Client: The target is large ribosomal subunit protein uL29 from Planctomycetota.

Target sequence: MKTKELRDLTDDDLQQILDDTCRRLFELRVQAQAERLDAPSELLRSRKLIARIKTVQREKELAHGTVAETNDDESVATAVENGGQE

Starting antibody Fv: VH: EVQLVESGGGLVKPGGSLRLSCAASGFLFSAEWMHWVRQTPEKRLEWVATINILGKDKYFPDSVKGRFTISRDNAKNSLYLQMNSLRAEDTAVYYCARDLNFDDDDDTFTLEVWGQGTTVTVSS VL: DIVMTQTPLSLSVTPGQPASISCKSSQRLLSSSGNISLNWYLQKPGQSPQLLIYYASNRASGVPDRFSGSGSGTDFTLKISRVEAEDVGVYYCMQSLNTRLTFGGGTKVEIK

The two are predicted to dock like this:
């Protein structure tokens, strides 16, 4: 999944993919206990996807805080960090 | 275990239509770019179609553009290839493949996981 | 489309000896992110293709370290340091620059 696609998702769709990915990660751990599987690469894919989704969610929160500029005292270090850390 | 299983191949006359399916399991299908690739009787590999996670972006070579359509049903973990106006040169084994899913946005692809293939024969 | 030319068409190798396969592209394969969009696949007899190398030199998961890829510009090489019986099959290079994928014609590797 490319990062630009995640940015085009609605907040609800993005959260749904996050929840599904977290559920998949737990399923992989359970299967590893019970049977052999090609888990290392699938575990890594799941963890990377979770990190990317959380990054995009943080970016969307920054954009929301920017739109709500009149209330920007709630804008958090997250907004500054997102802009400066990439 | 990650698996891709193609179905729907068969014998069809020139000008006919056929719909291929690819059933995915063992991974989060809705998060993955998917591809169709075919192998001709001469053992050449040819890319056929690519689709993004929501099915909004679709890519085809000129040889099939306008005749083939790719689609997906994320609720059913299924990928489809609709083939219309079939020609003898479309005879091949058709594979579906999962993209490696790189983080960069440079529009490159890597066919990480392949299915077992389904055979399409276009003959009079 | 970018044309991919593989040589040789076939290769017969004594077990334990090295093998080398060439792939040449009709234009440079450098992506906007600085990655080389060149992959290698192996199709063993009776099987689907499998990924060996991506970005010209990165081994895919589970691929033995006797496989190595190299090259830049338009000239790419797959090397097998010591060919084993399980390495028999057809090797394909592929490029995927600008959302268009094209394959080389393949190189058949056999044990003699």
């Amino acid at each position: 999944m490319k990062t630009k696609e995640l940015r085009d998702l609605t907040d609800d769709d993005l959260q749904q993919i996050l929840d599904d990915t977290c559920r998949r990660l737990f399923e992989l751990r359970v299967q590893a206990q019970a049977e052999r599987l090609d888990a290392p690469s699938e575990l890594l894919r799941s963890r990377k996807l979770i990190a990317r989704i959380k990054t995009v969610q943080r970016e969307k929160e920054l954009a929301h805080g920017t739109v709500a500029e009149t209330n920007d005292d709630e804008s958090v270090a997250t907004a500054v960090e997102n802009g400066g850390q990439e | 275990e990650v698996q891709l299983v193609e179905s729907g191949g068969g014998l069809v006359k020139p000008g006919g239509s056929l719909r291929l399916s690819c059933a995915a399991s063992g991974f989060l299908f809705s998060a993955e770019w998917m591809h169709w690739v075919r192998q001709t009787p001469e053992k050449r590999l040819e890319w056929v179609a690519t689709i993004n996670i929501l099915g909004k972006d679709k890519y085809f070579p000129d040889s099939v553009k306008g005749r083939f359509t790719i689609s997906r049903d994320n609720a059913k973990n299924s990928l489809y290839l609709q083939m219309n106006s079939l020609r003898a040169e479309d005879t091949a084994v058709y594979y579906c493949a999962r993209d490696l899913n790189f983080d960069d946005d440079d529009d490159t692809f890597t066919l990480e996981v392949w299915g077992q293939g389904t055979t399409v024969t276009v003959s009079s | 489309d970018i044309v991919m030319t593989q040589t040789p068409l076939s290769l017969s190798v004594t077990p334990g000896q090295p093998a080398s396969i060439s792939c040449k592209s009709s234009q440079r394969l450098l992506s906007s992110s600085g990655n080389i969009s060149l992959n290698w696949y192996l199709q063993k007899p009776g099987q689907s293709p499998q990924l060996l190398i991506y970005y010209a030199s990165n081994r895919a998961s589970g691929v033995p370290d006797r496989f190595s890829g190299s090259g830049s510009g338009t000239d790419f090489t797959l090397k097998i340091s010591r060919v084993e019986a399980e390495d028999v099959g057809v090797y394909y290079c592929m490029q995927s620059l600008n959302t268009r994928l094209t394959f080389g014609g393949g190189t058949k590797v056999e044990i003699k």

Consultant: Every structure and outcome here is a prediction from computer-modelled interfaces, not a measurement.

Client: Numbering sequentially along each chain, the first variant has H:D105Q and H:D107E in CDR-H3. How does it fare?

Consultant: It ranks about level with the start, which remains the working design. Both aspartates only graze the target's N-terminal end. The longer H:Glu107 forms a salt bridge with target Lys4, while H:Gln105 has no lasting contact. The contacts don't explain why the new bridge brings no net gain.

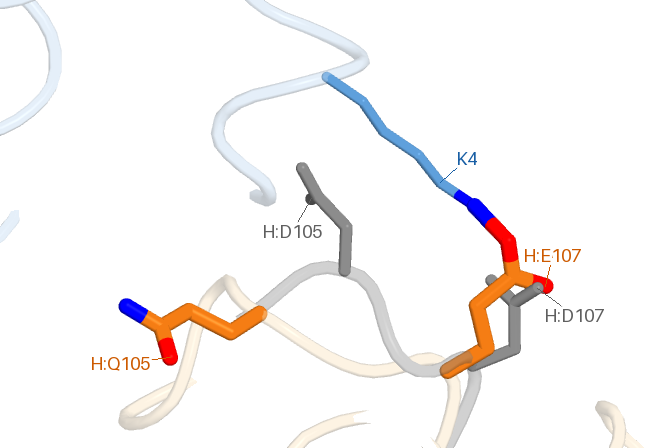
H:D105Q and H:D107E near target Lys4, with the old binder laid onto the new pose, old side chains gray, new ones orange and the target blue. These views use one predicted model apiece and draw its polar contacts as dashes; only those that persist from model to model count as bonds in the text.

Client: What about H:I53V in CDR-H2?

Consultant: Predicted affinity holds steady, and isoleucine stays. Either residue rests against target Met1 and Glu5 and hydrogen-bonds to Glu5 through its backbone, so isoleucine's extra carbon seems dispensable.

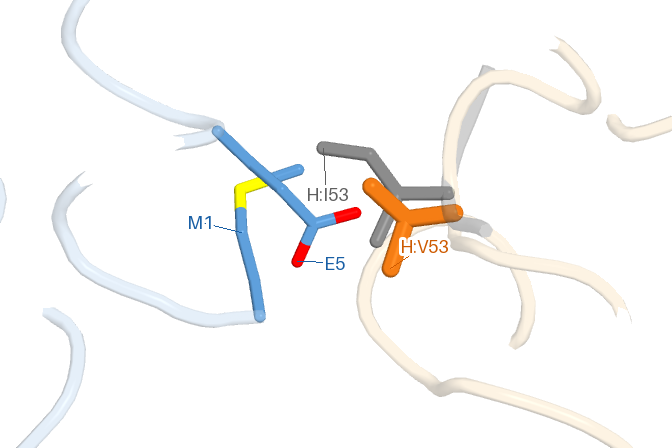
H:I53V beside target Met1 and Glu5.

Client: And H:F27L with H:W33K, both in CDR-H1?

Consultant: The pair is predicted to diminish binding and is dropped. H:Phe27 only brushes target Arg24 and Glu42, whereas H:Trp33 lies against target Lys2 and Glu5 and hydrogen-bonds to the latter. The variant cannot be placed reliably on the target. Losing tryptophan looks the likelier cause, but this pair cannot separate the two changes.

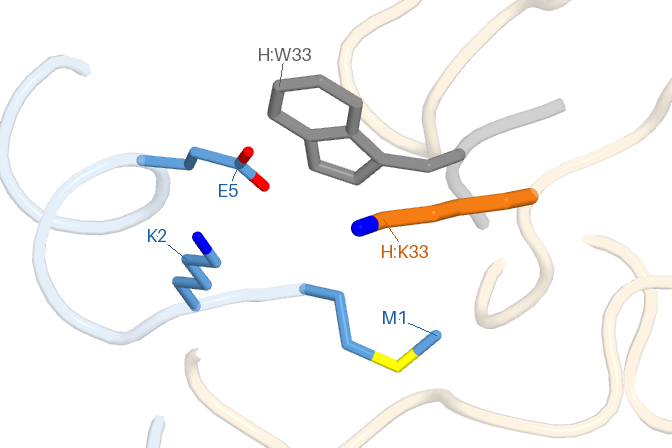
H:W33K with target Met1, Lys2 and Glu5.

Client: What does H:A31V do in that loop?

Consultant: Predicted affinity rises, and valine joins the working design. Alanine scarcely reaches target Met1 and Leu49, but valine nestles against both. Its added methyl groups probably fill space between these hydrophobic side chains.

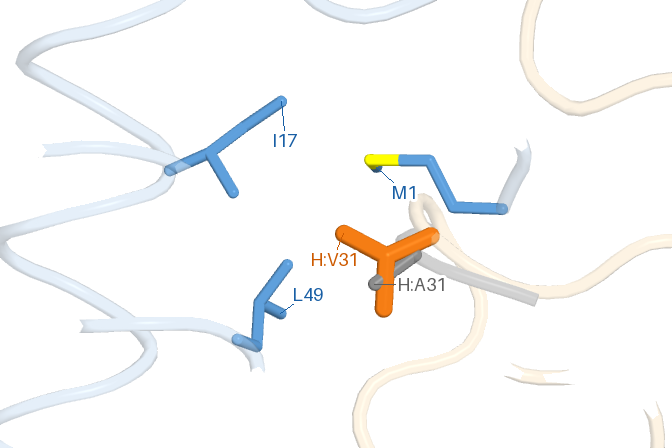
H:A31V with target Met1, Ile17 and Leu49.

Client: How does H:N52S in CDR-H2 compare?

Consultant: It scores about the same, so the working design is unchanged. H:Asn52 hydrogen-bonds to target Glu5, which the shorter serine hardly reaches. That bond apparently adds little, perhaps because H:Trp33 and H:Ile53 also engage the glutamate.

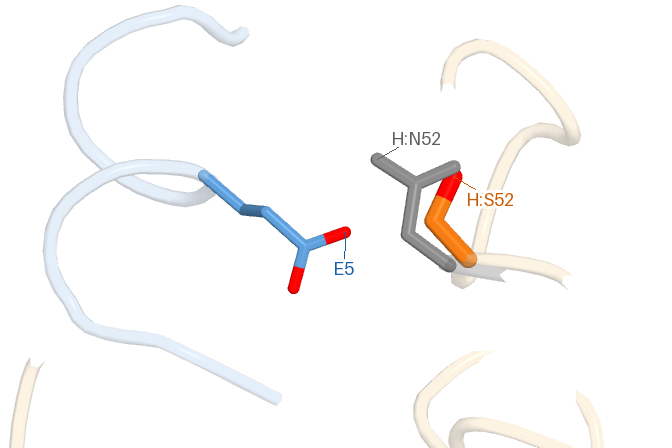
H:N52S beside target Glu5.

Client: And H:F102H in CDR-H3?

Consultant: Predicted affinity is essentially unchanged, and phenylalanine stays. It skims target Met1 and Arg52, while histidine skims only Arg52, suggesting that neither ring is an anchor. Some contacts elsewhere disappear without evident cost, including the salt bridge from H:Asp103 to target Arg52.

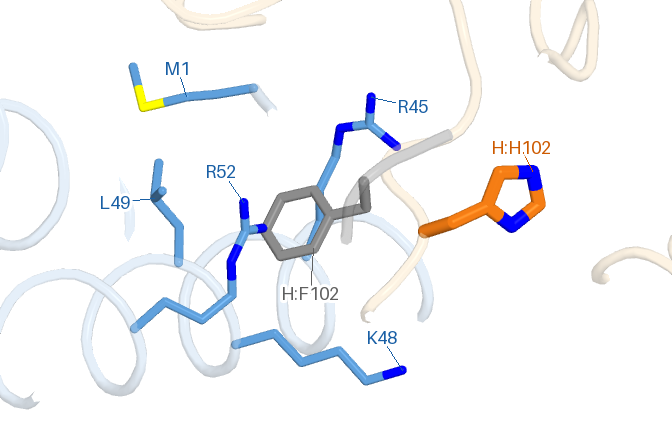
H:F102H with target Met1, Arg45, Lys48, Leu49 and Arg52.

Client: What happens with H:D104S, further along the loop?

Consultant: It ranks alongside the working design and is not adopted. Aspartate makes only glancing contact with target Lys2, as serine does with Lys2 and Thr3. The negative charge seems to contribute little here.

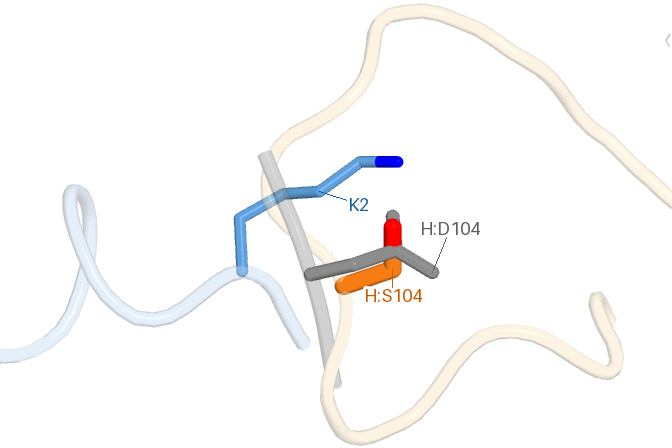
H:D104S near target Lys2.

Client: How about H:F109Y with H:E112V, also in CDR-H3?

Consultant: Together they leave predicted affinity about where it is, and neither is kept. Tyrosine settles against target Lys2, which phenylalanine only grazes, while valine gives up the salt bridge from H:Glu112 to target Arg45. Nearby, H:Asp104 and H:Asp105 gain hydrogen bonds to target Thr3, and H:Asp103 loses its bridge to target Arg52. Gains and losses may cancel, or each may be small.

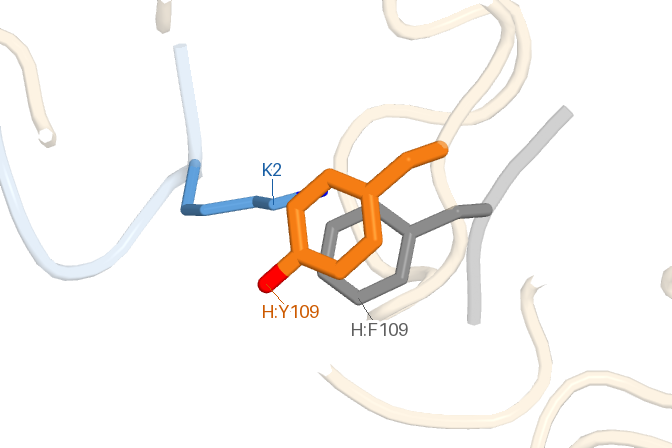
H:F109Y beside target Lys2.

Client: Back in CDR-H1, what do H:G26D and H:F27Y do together?

Consultant: This variant scores below the working design and is set aside. Tyrosine leans on target Arg24 more than phenylalanine does, but the backbone hydrogen bond from H:Gly26 to that arginine vanishes, and aspartate finds no stable partner. H:Leu28 also leaves target Asp20, and H:Arg98 loses its salt bridge to target Glu42. Glycine may permit a backbone shape that aspartate disfavors, though either change could be responsible.

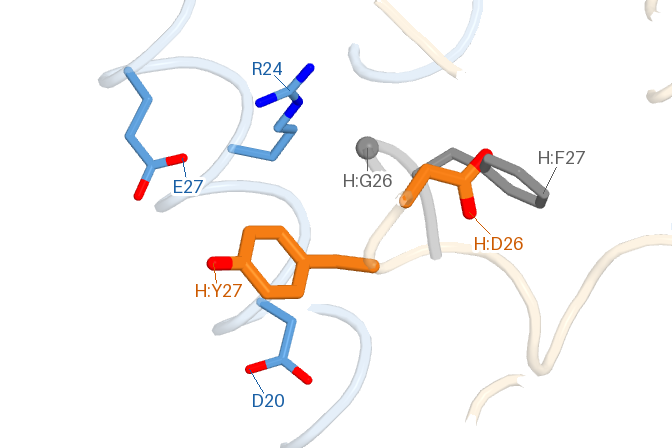
H:G26D and H:F27Y with target Asp20, Arg24 and Glu27, the old binder laid onto the new pose.

Client: What about H:D104P in CDR-H3?

Consultant: It is predicted to boost binding and enters the working design. Where aspartate merely brushes target Lys2, proline presses against target Arg52 and forms a backbone-to-backbone hydrogen bond with target Thr3. H:Asp105 also bonds to Thr3 and H:Phe109 meets Lys2, although the bridge from H:Asp103 to Arg52 is lost. Since serine here makes no difference, removing the charge is unlikely to be enough. Proline's ring probably adds packing and steadies a useful loop shape.

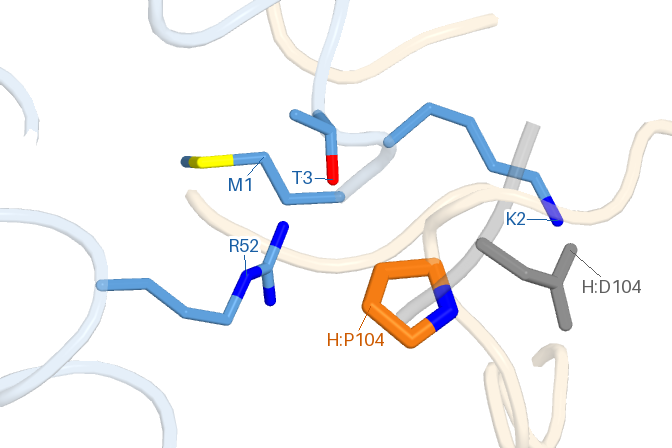
H:D104P with target Met1, Lys2, Thr3 and Arg52.

Client: And H:R98W, at the base of that loop?

Consultant: The ranking hardly moves, so arginine stays. It forms a salt bridge with target Glu42 but also sits near the positive target Arg45. Tryptophan keeps no consistent contact, and a few others lapse, including framework H:Val2 against Glu42. Relief from repulsion may offset the lost attraction.

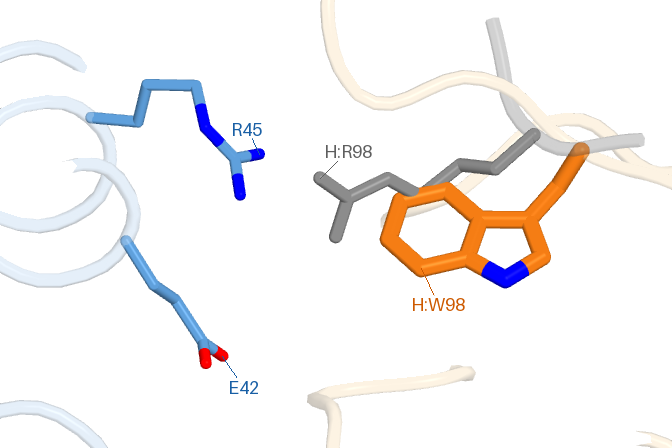
H:R98W with target Glu42 and Arg45.

Client: What does H:W33K do alone?

Consultant: Predicted affinity falls sharply, and tryptophan is retained. Its broad ring covers target Lys2 and Glu5 and donates a hydrogen bond to Glu5. With lysine, no trustworthy pose emerges. Lysine could in principle pair with the glutamate, but a flexible charged chain apparently cannot replace the ring. This change is therefore harmful in the predictions even without H:F27L.

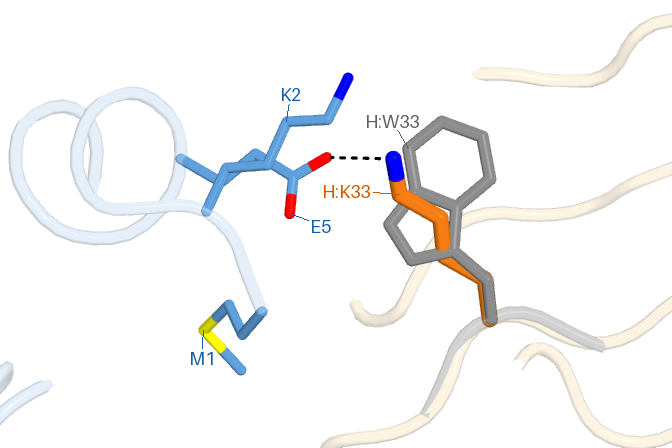
H:W33K with target Met1, Lys2 and Glu5.

Client: How does H:N52S fare when combined with H:L54R in CDR-H2?

Consultant: Predicted affinity increases, and both changes pass into the working design. H:Leu54 touches target Leu9, whereas arginine lies against Asp13, on a target helix, and forms a salt bridge with it. Serine again forfeits the hydrogen bond to target Glu5. Elsewhere, H:Asn101 gains a hydrogen bond to target Lys2 as H:Phe109 loses its packing there. Because H:N52S alone is neutral in an earlier background, the new charge pair is the likelier source of the gain, though arginine is not assessed alone.

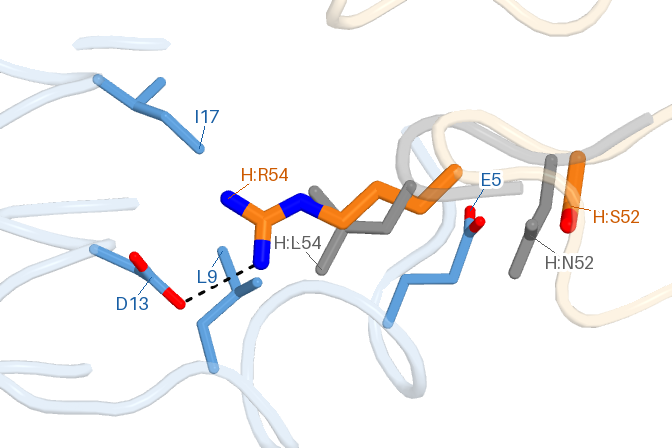
H:N52S and H:L54R with target Glu5, Leu9, Asp13 and Ile17.

Client: What if that serine then changes, with H:S52K?

Consultant: The variant ranks far worse, so serine stays. Lysine lies against target Glu5, which serine hardly reaches, but makes no salt bridge. Meanwhile, H:Arg54 loses its bridge to target Asp13, H:Val31 its backbone hydrogen bond with target Met1, and H:Arg98 its packing against target Arg45. With asparagine and serine both tolerated, lysine's length or its charge near H:Arg54 may be disturbing the fit.

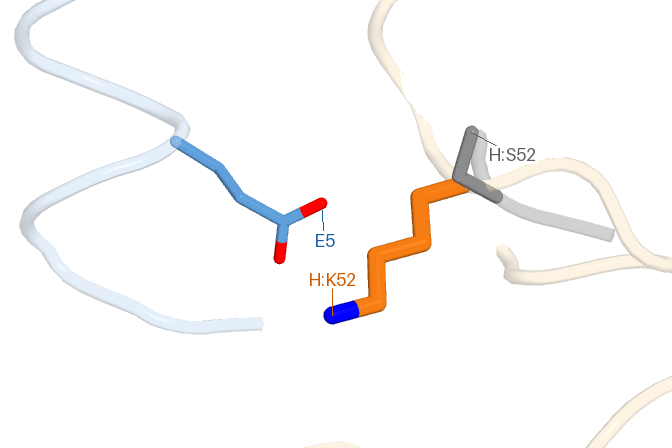
H:S52K beside target Glu5.

Client: And H:E32R in CDR-H1?

Consultant: Predicted affinity decreases steeply, and the change is rejected. H:Glu32 forms a salt bridge with target Arg45, while the arginine variant has no dependable placement. Reversing the charge plausibly turns attraction into repulsion.

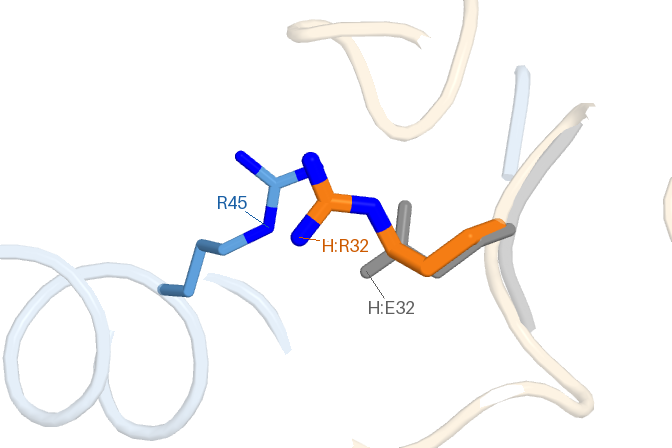
H:E32R near target Arg45, with the variant laid onto the earlier design's pose.

Client: Which design comes out best overall?

Consultant: The one carrying H:A31V, H:N52S, H:L54R and H:D104P. It ranks far better than the start, and its interface is predicted with moderate confidence.

Final sequence: VH: EVQLVESGGGLVKPGGSLRLSCAASGFLFSVEWMHWVRQTPEKRLEWVATISIRGKDKYFPDSVKGRFTISRDNAKNSLYLQMNSLRAEDTAVYYCARDLNFDPDDDTFTLEVWGQGTTVTVSS VL: DIVMTQTPLSLSVTPGQPASISCKSSQRLLSSSGNISLNWYLQKPGQSPQLLIYYASNRASGVPDRFSGSGSGTDFTLKISRVEAEDVGVYYCMQSLNTRLTFGGGTKVEIK

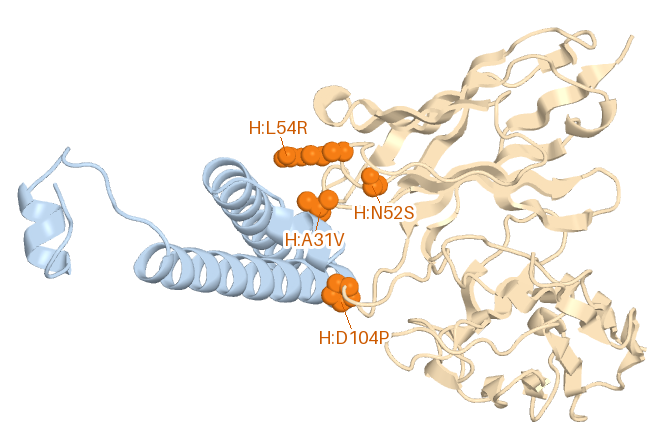
The whole final complex, with the target pale blue, the binder pale orange and side chains that differ from the start as orange spheres.

Client: So what does this target want from a binder?

Consultant: The predictions favor a heavy-chain surface that grips the target's N-terminal residues and complements the charges on its helices. The clearest anchors are tryptophan at H:33, against target Lys2 and Glu5, and an acidic side chain at H:32, facing target Arg45. They also favor a compact hydrophobic valine at H:31 for target Met1 and Leu49, proline at H:104 for target Thr3 and Arg52, and probably arginine at H:54 for target Asp13.

A small polar residue suits H:52, and glycine with phenylalanine is the safer choice at H:26 and H:27. The substitutions at H:53, H:98 and H:102 are tolerated without benefit, as are the pairs at H:105 and H:107 and at H:109 and H:112. The predictions argue against arginine at H:32 and lysine at H:33 or H:52. An opposite charge nearby on the target seems to help only when the new side chain also fits and leaves the main contacts intact.